The starting design was an 82-residue minibinder that sat with one of its strands along a short strand of its target, a cytoplasmic protein from Betaproteobacteria.

Starting design: GKLRLFQIEIKNKGEVSRRLYLLSDSKKLTLSLEPKDEDNVVLTVKANGKTIFTEKLHPRGKTKEDKKLEAKVVSSREVEVD

Target: MKPSYVVLKNNHYTSDKFRSDYVSGEALYSEIGLDQAALIKQNSGYVNTCATRMSLALIKSGVPIHGRLKVKNGKYKGRTVEPGAKLLADQLASPHALGKPQIFKATDAPAKLTGKKGVVFFWKIDGYGGGHIDVIETTNSTQVCNSACYFSAKEVWFWPLD

Every structure and binding effect described here was computed, not measured.

On the binder's second strand, Y21 and L23 formed backbone hydrogen bonds with target V144 and T142, and R18 made a salt bridge with target D16. Binder I10, S17, R18, L57 and L69 gathered around F18 in a target loop, while binder L5 and R77 rested against a target helix.

Trial 1 was L5S, and the prediction was worse binding. On the binder's first strand, leucine had lain against target P110; with serine, the binder could not be placed reliably. A small polar side chain presumably made a poor partner for the proline's nonpolar ring.

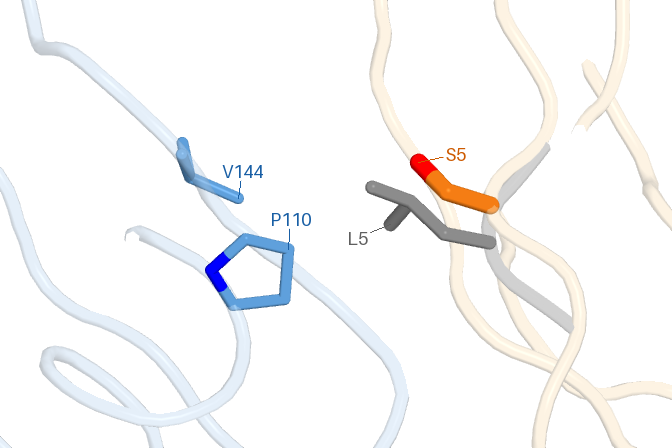
L5S beside target P110 and V144, with the old side chain gray, the new one orange and target residues blue. Throughout, dashed lines are the polar contacts of just the one model drawn; the text follows the consensus of the predictions, so the two can differ.

What E80T did in trial 2 was leave predicted binding about as it was. Glutamate and threonine alike only grazed target A111 from the sixth strand, so the charge apparently mattered little. The swap was not kept.

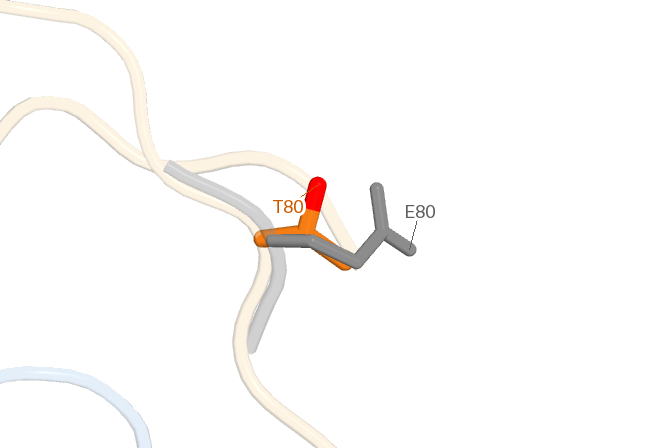
E80T, with no target residue near enough to be drawn.

In trial 3, L23E likely disfavored complex formation, and by a wide margin. Leucine had packed against target T114 and V144, whereas glutamate yielded no dependable model of the complex. The cost of burying a charge beside the paired strands is a plausible cause.

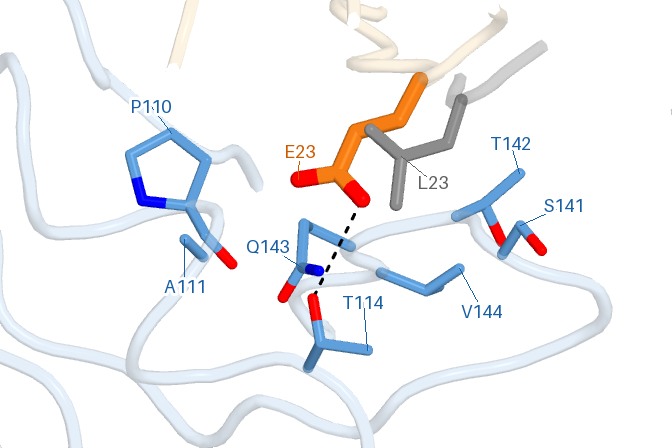
L23E among target P110, A111, T114 and S141 through V144.

Relative to the parent sequence, still the starting design, R19P in trial 4 seemed to favor complex formation. Arginine on the second strand had leaned on target Y150, while proline only brushed target S147 and C149. These lighter contacts did not explain the gain, though proline may have usefully restrained the backbone. The swap was carried forward.

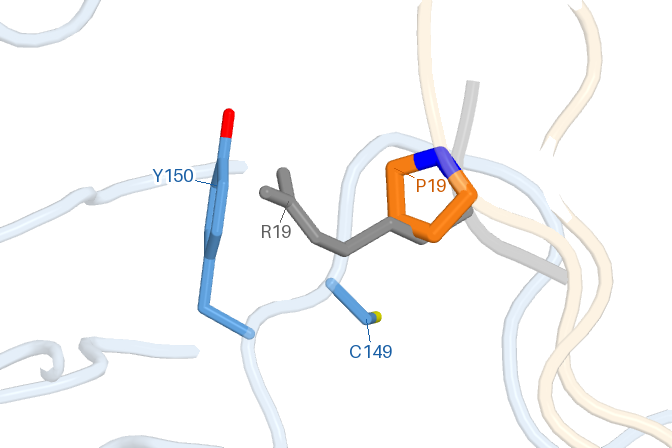
R19P near target C149 and Y150.

Under R18Y in trial 5, predicted affinity went down. Arginine had touched target D16 and F18 and paired its charge with the aspartate. Tyrosine lay against target D16 and A148, but its neutral ring could not form the salt bridge, a loss that probably contributed to the decline.

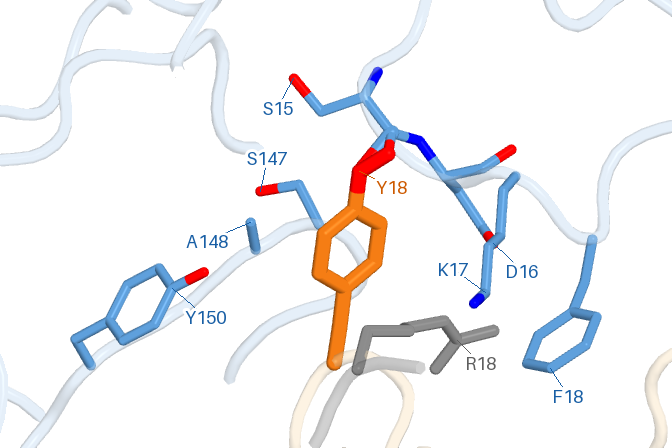
R18Y with target D16, F18, A148 and their neighbors.

For L5M in trial 6, the computed call was no real difference. Methionine preserved the contact with target P110 and also reached target V144 and F151, to no evident benefit. Together with the serine result, this suggested that nonpolar bulk mattered here more than reach. Leucine stayed.

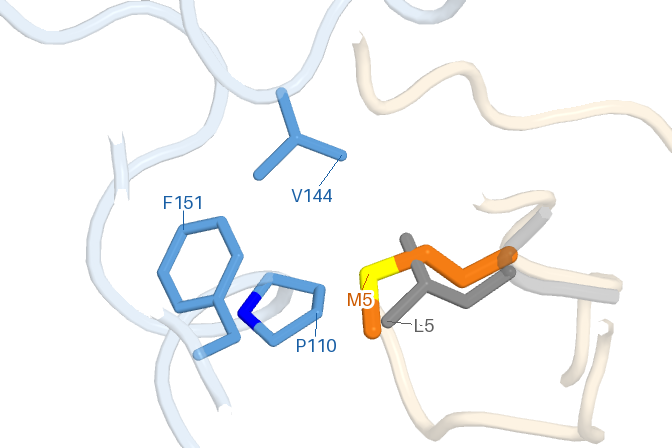
L5M beside target P110, V144 and F151.

What E55A did to modelled binding in trial 7 was weaken it. The fifth-strand glutamate had sat near target D16, a like charge. Alanine had no lasting contact with the target, and a salt bridge appeared between binder E15 and target K17. Both changes might have been expected to help, so the contacts left the loss unexplained.

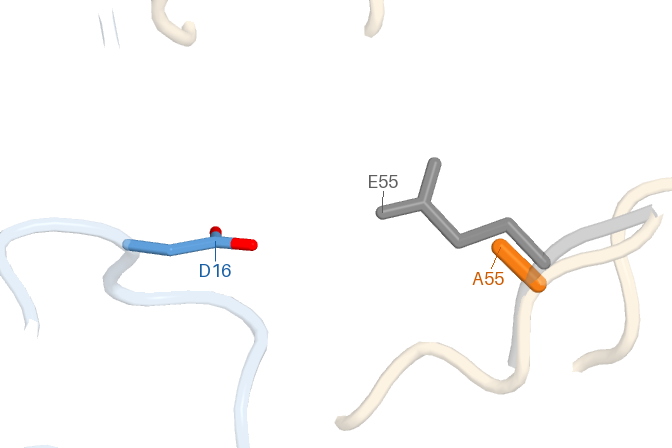
E55A near target D16.

In trial 8, I10V likely left complex formation about unaffected. The shorter valine still met target F18 from the first strand, although binder R18 lost its contact with that ring. Either branched hydrocarbon seemed adequate, and the parent sequence retained isoleucine.

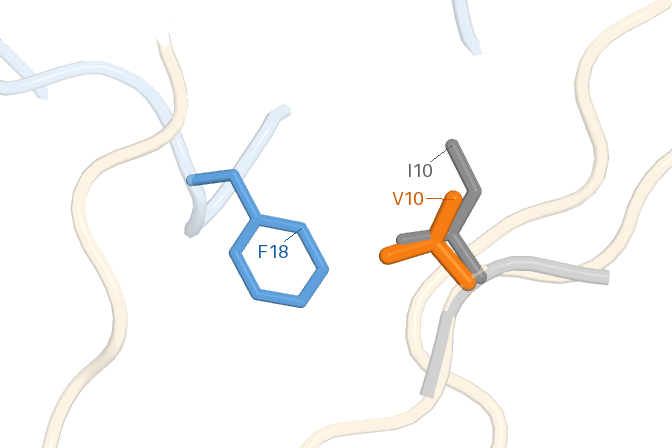
I10V beside target F18.

Relative to the parent sequence, Y21N in trial 9 seemed to disfavor complex formation. Tyrosine had covered target C149 and F151; asparagine kept only the latter, and its backbone hydrogen bond moved from target V144 to Q143. Binder L23 likewise changed backbone partners, from target T142 to S141, and binder L22 left target Q143. The small amide probably could not replace the ring's broad packing surface.

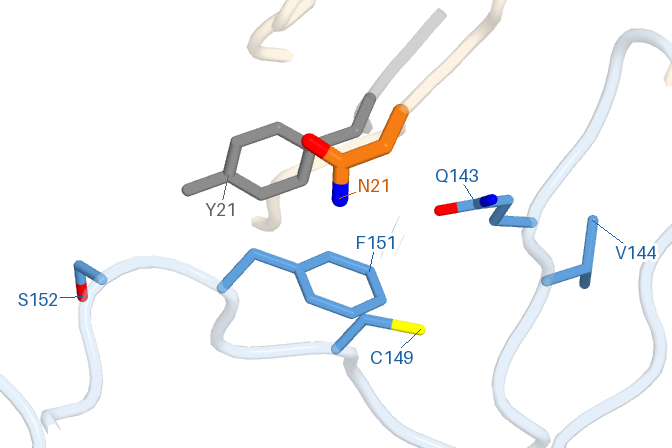
Y21N among target Q143, V144, C149, F151 and S152.

Under L69A in trial 10, computed affinity went up. Leucine on the sixth strand had touched target F18, while alanine made no persistent contact. Elsewhere the strand pairing slid by a residue: binder Y21 bonded to target Q143 instead of V144 and also packed against it, binder L23 bonded to target S141 instead of T142, and binder L22 left target Q143.

Less bulk may have let the binder settle more comfortably. A similar slide had accompanied Y21N, however, so the new pairing alone did not ensure a gain. L69A joined R19P in the parent sequence.

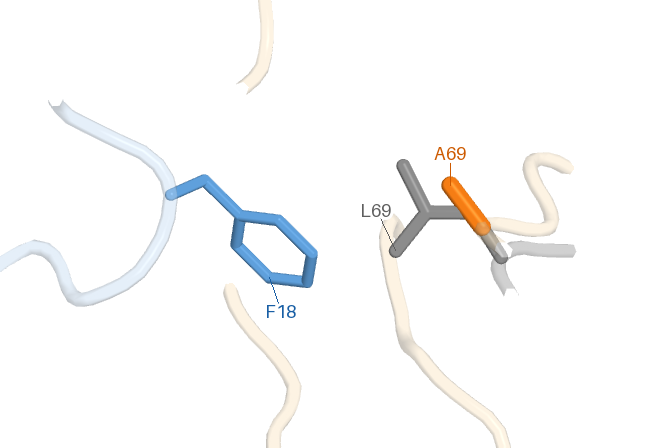
L69A near target F18.

Trial 11 was L23V, and the prediction was far worse binding. Leucine had both packed against target S141 and hydrogen-bonded to its backbone. Valine touched target S141 and Q143 without that bond, and binder R60 and R77 lost their packing against target Y22 and T107, respectively. Branching so near the backbone may have hindered strand pairing; being nonpolar was evidently not enough.

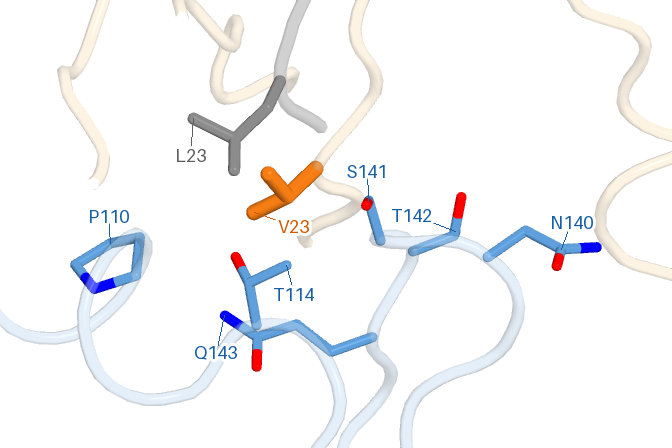
L23V among target P110, T114 and N140 through Q143.

The predicted effect of E55R in trial 12 was to weaken binding greatly. Although opposite in charge to target D16, arginine scarcely reached it. Binder E15, S17 and R18 gained contacts with target K17, F18 and A148, respectively, but binder R18, P19 and Y21 lost theirs with target F18, Y150 and Q143. This rearrangement may have cost more than any attraction supplied, though the preference for glutamate over both alanine and arginine remained obscure.

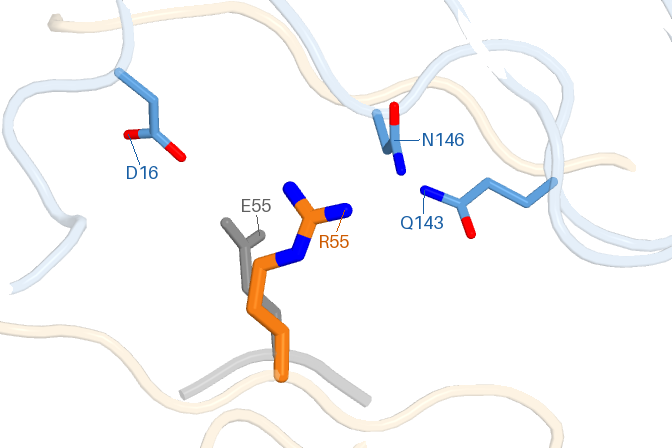
E55R with target D16, Q143 and N146.

In trial 13, N12Q likely favored complex formation. Both amides lay against target F18 from the first strand, and binder R60 gave up its packing against target K17. Glutamine's extra methylene may have fitted the aromatic ring better, but no new contact confirmed this. The swap entered the parent sequence.

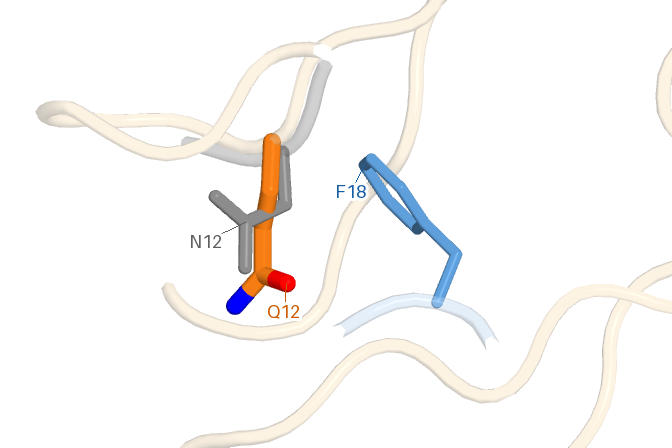
N12Q beside target F18.

Relative to that parent sequence, L23N in trial 14 seemed to disfavor complex formation. Asparagine maintained the backbone bond and packing with target S141 and added a hydrogen bond to the backbone of target N140. However, neither it nor binder Y21 now packed against target Q143. The added polar bond apparently did not make up for leucine's fit.

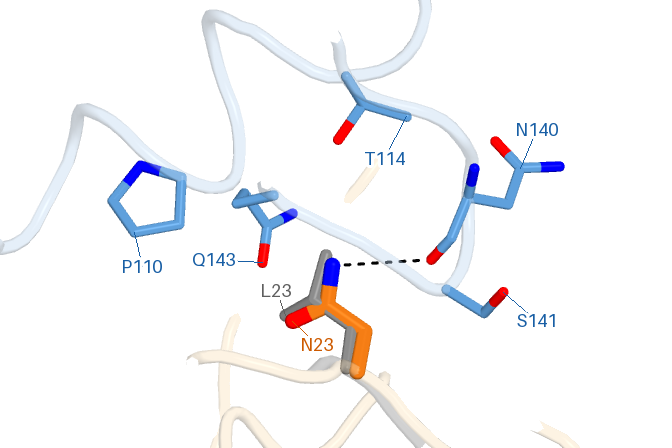
L23N among target P110, T114, N140, S141 and Q143.

Under K56Y in trial 15, expected affinity fell sharply. Lysine on the fifth strand had only skimmed target F18, and tyrosine did no more with target D16. Yet the binder shifted, and its P19 lost contact with target Y150. The bulky ring may have been hard to accommodate in the earlier arrangement.

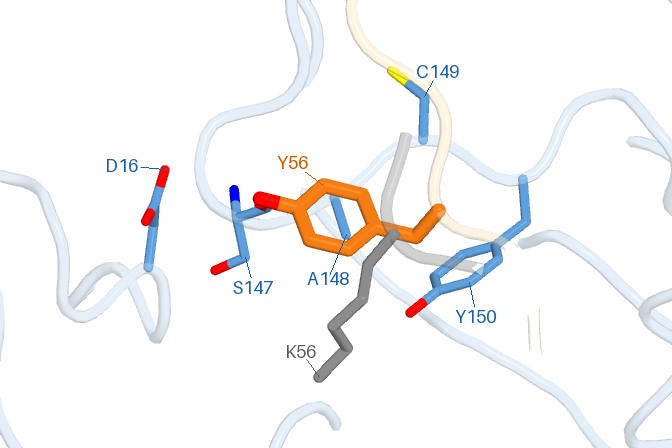
K56Y near target D16 and S147 through Y150, with the old binder laid onto the new pose.

For F53R in trial 16, the computed call was much worse binding. Phenylalanine on the fifth strand had rested on target T142. Arginine instead hydrogen-bonded to the backbone of target C149, with the binder docked differently. A flexible, charged side chain was presumably a poor substitute for a flat nonpolar surface, and the swap was dropped.

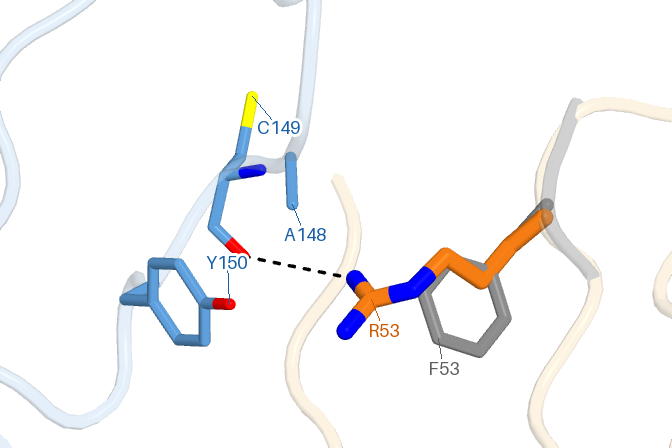
F53R near target A148, C149 and Y150, with the old binder laid onto the new pose.

The best design overall carried N12Q/R19P/L69A. It had a confidently modelled interface and was predicted to bind far better than the starting design.

Final design: GKLRLFQIEIKQKGEVSRPLYLLSDSKKLTLSLEPKDEDNVVLTVKANGKTIFTEKLHPRGKTKEDKKAEAKVVSSREVEVD

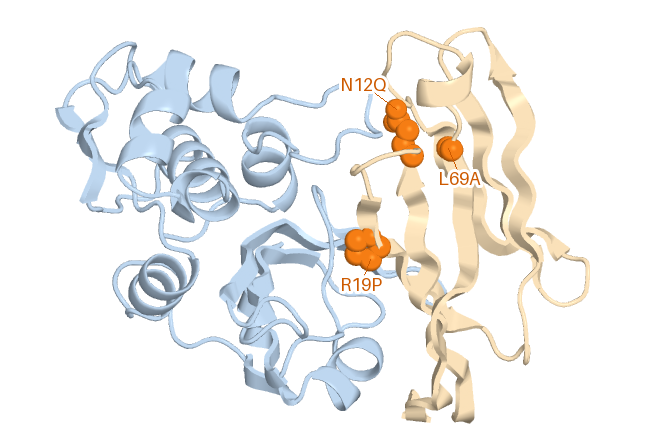
The whole final complex, with the target pale blue, the binder pale orange and the side chains of N12Q/R19P/L69A as orange spheres.

The predictions favored a binder that paired its second strand with target S141 through Q143 and surrounded target F18. Along that binder strand, they preferred arginine at 18 for the salt bridge to target D16, proline at 19 against target A148 and Y150, aromatic tyrosine at 21 over target C149 and F151, and especially leucine at 23. Near target F18, they favored glutamine at binder position 12, isoleucine or valine at 10, and a small alanine at 69. Leucine or methionine at binder position 5 suited target P110, and phenylalanine at 53 suited target T142.

The binder swaps they disfavored were serine at 5, tyrosine at 18 or 56, asparagine at 21, arginine at 53, and glutamate, valine or asparagine at 23. They also favored keeping binder E55 over alanine or arginine, despite the like charge of target D16 nearby.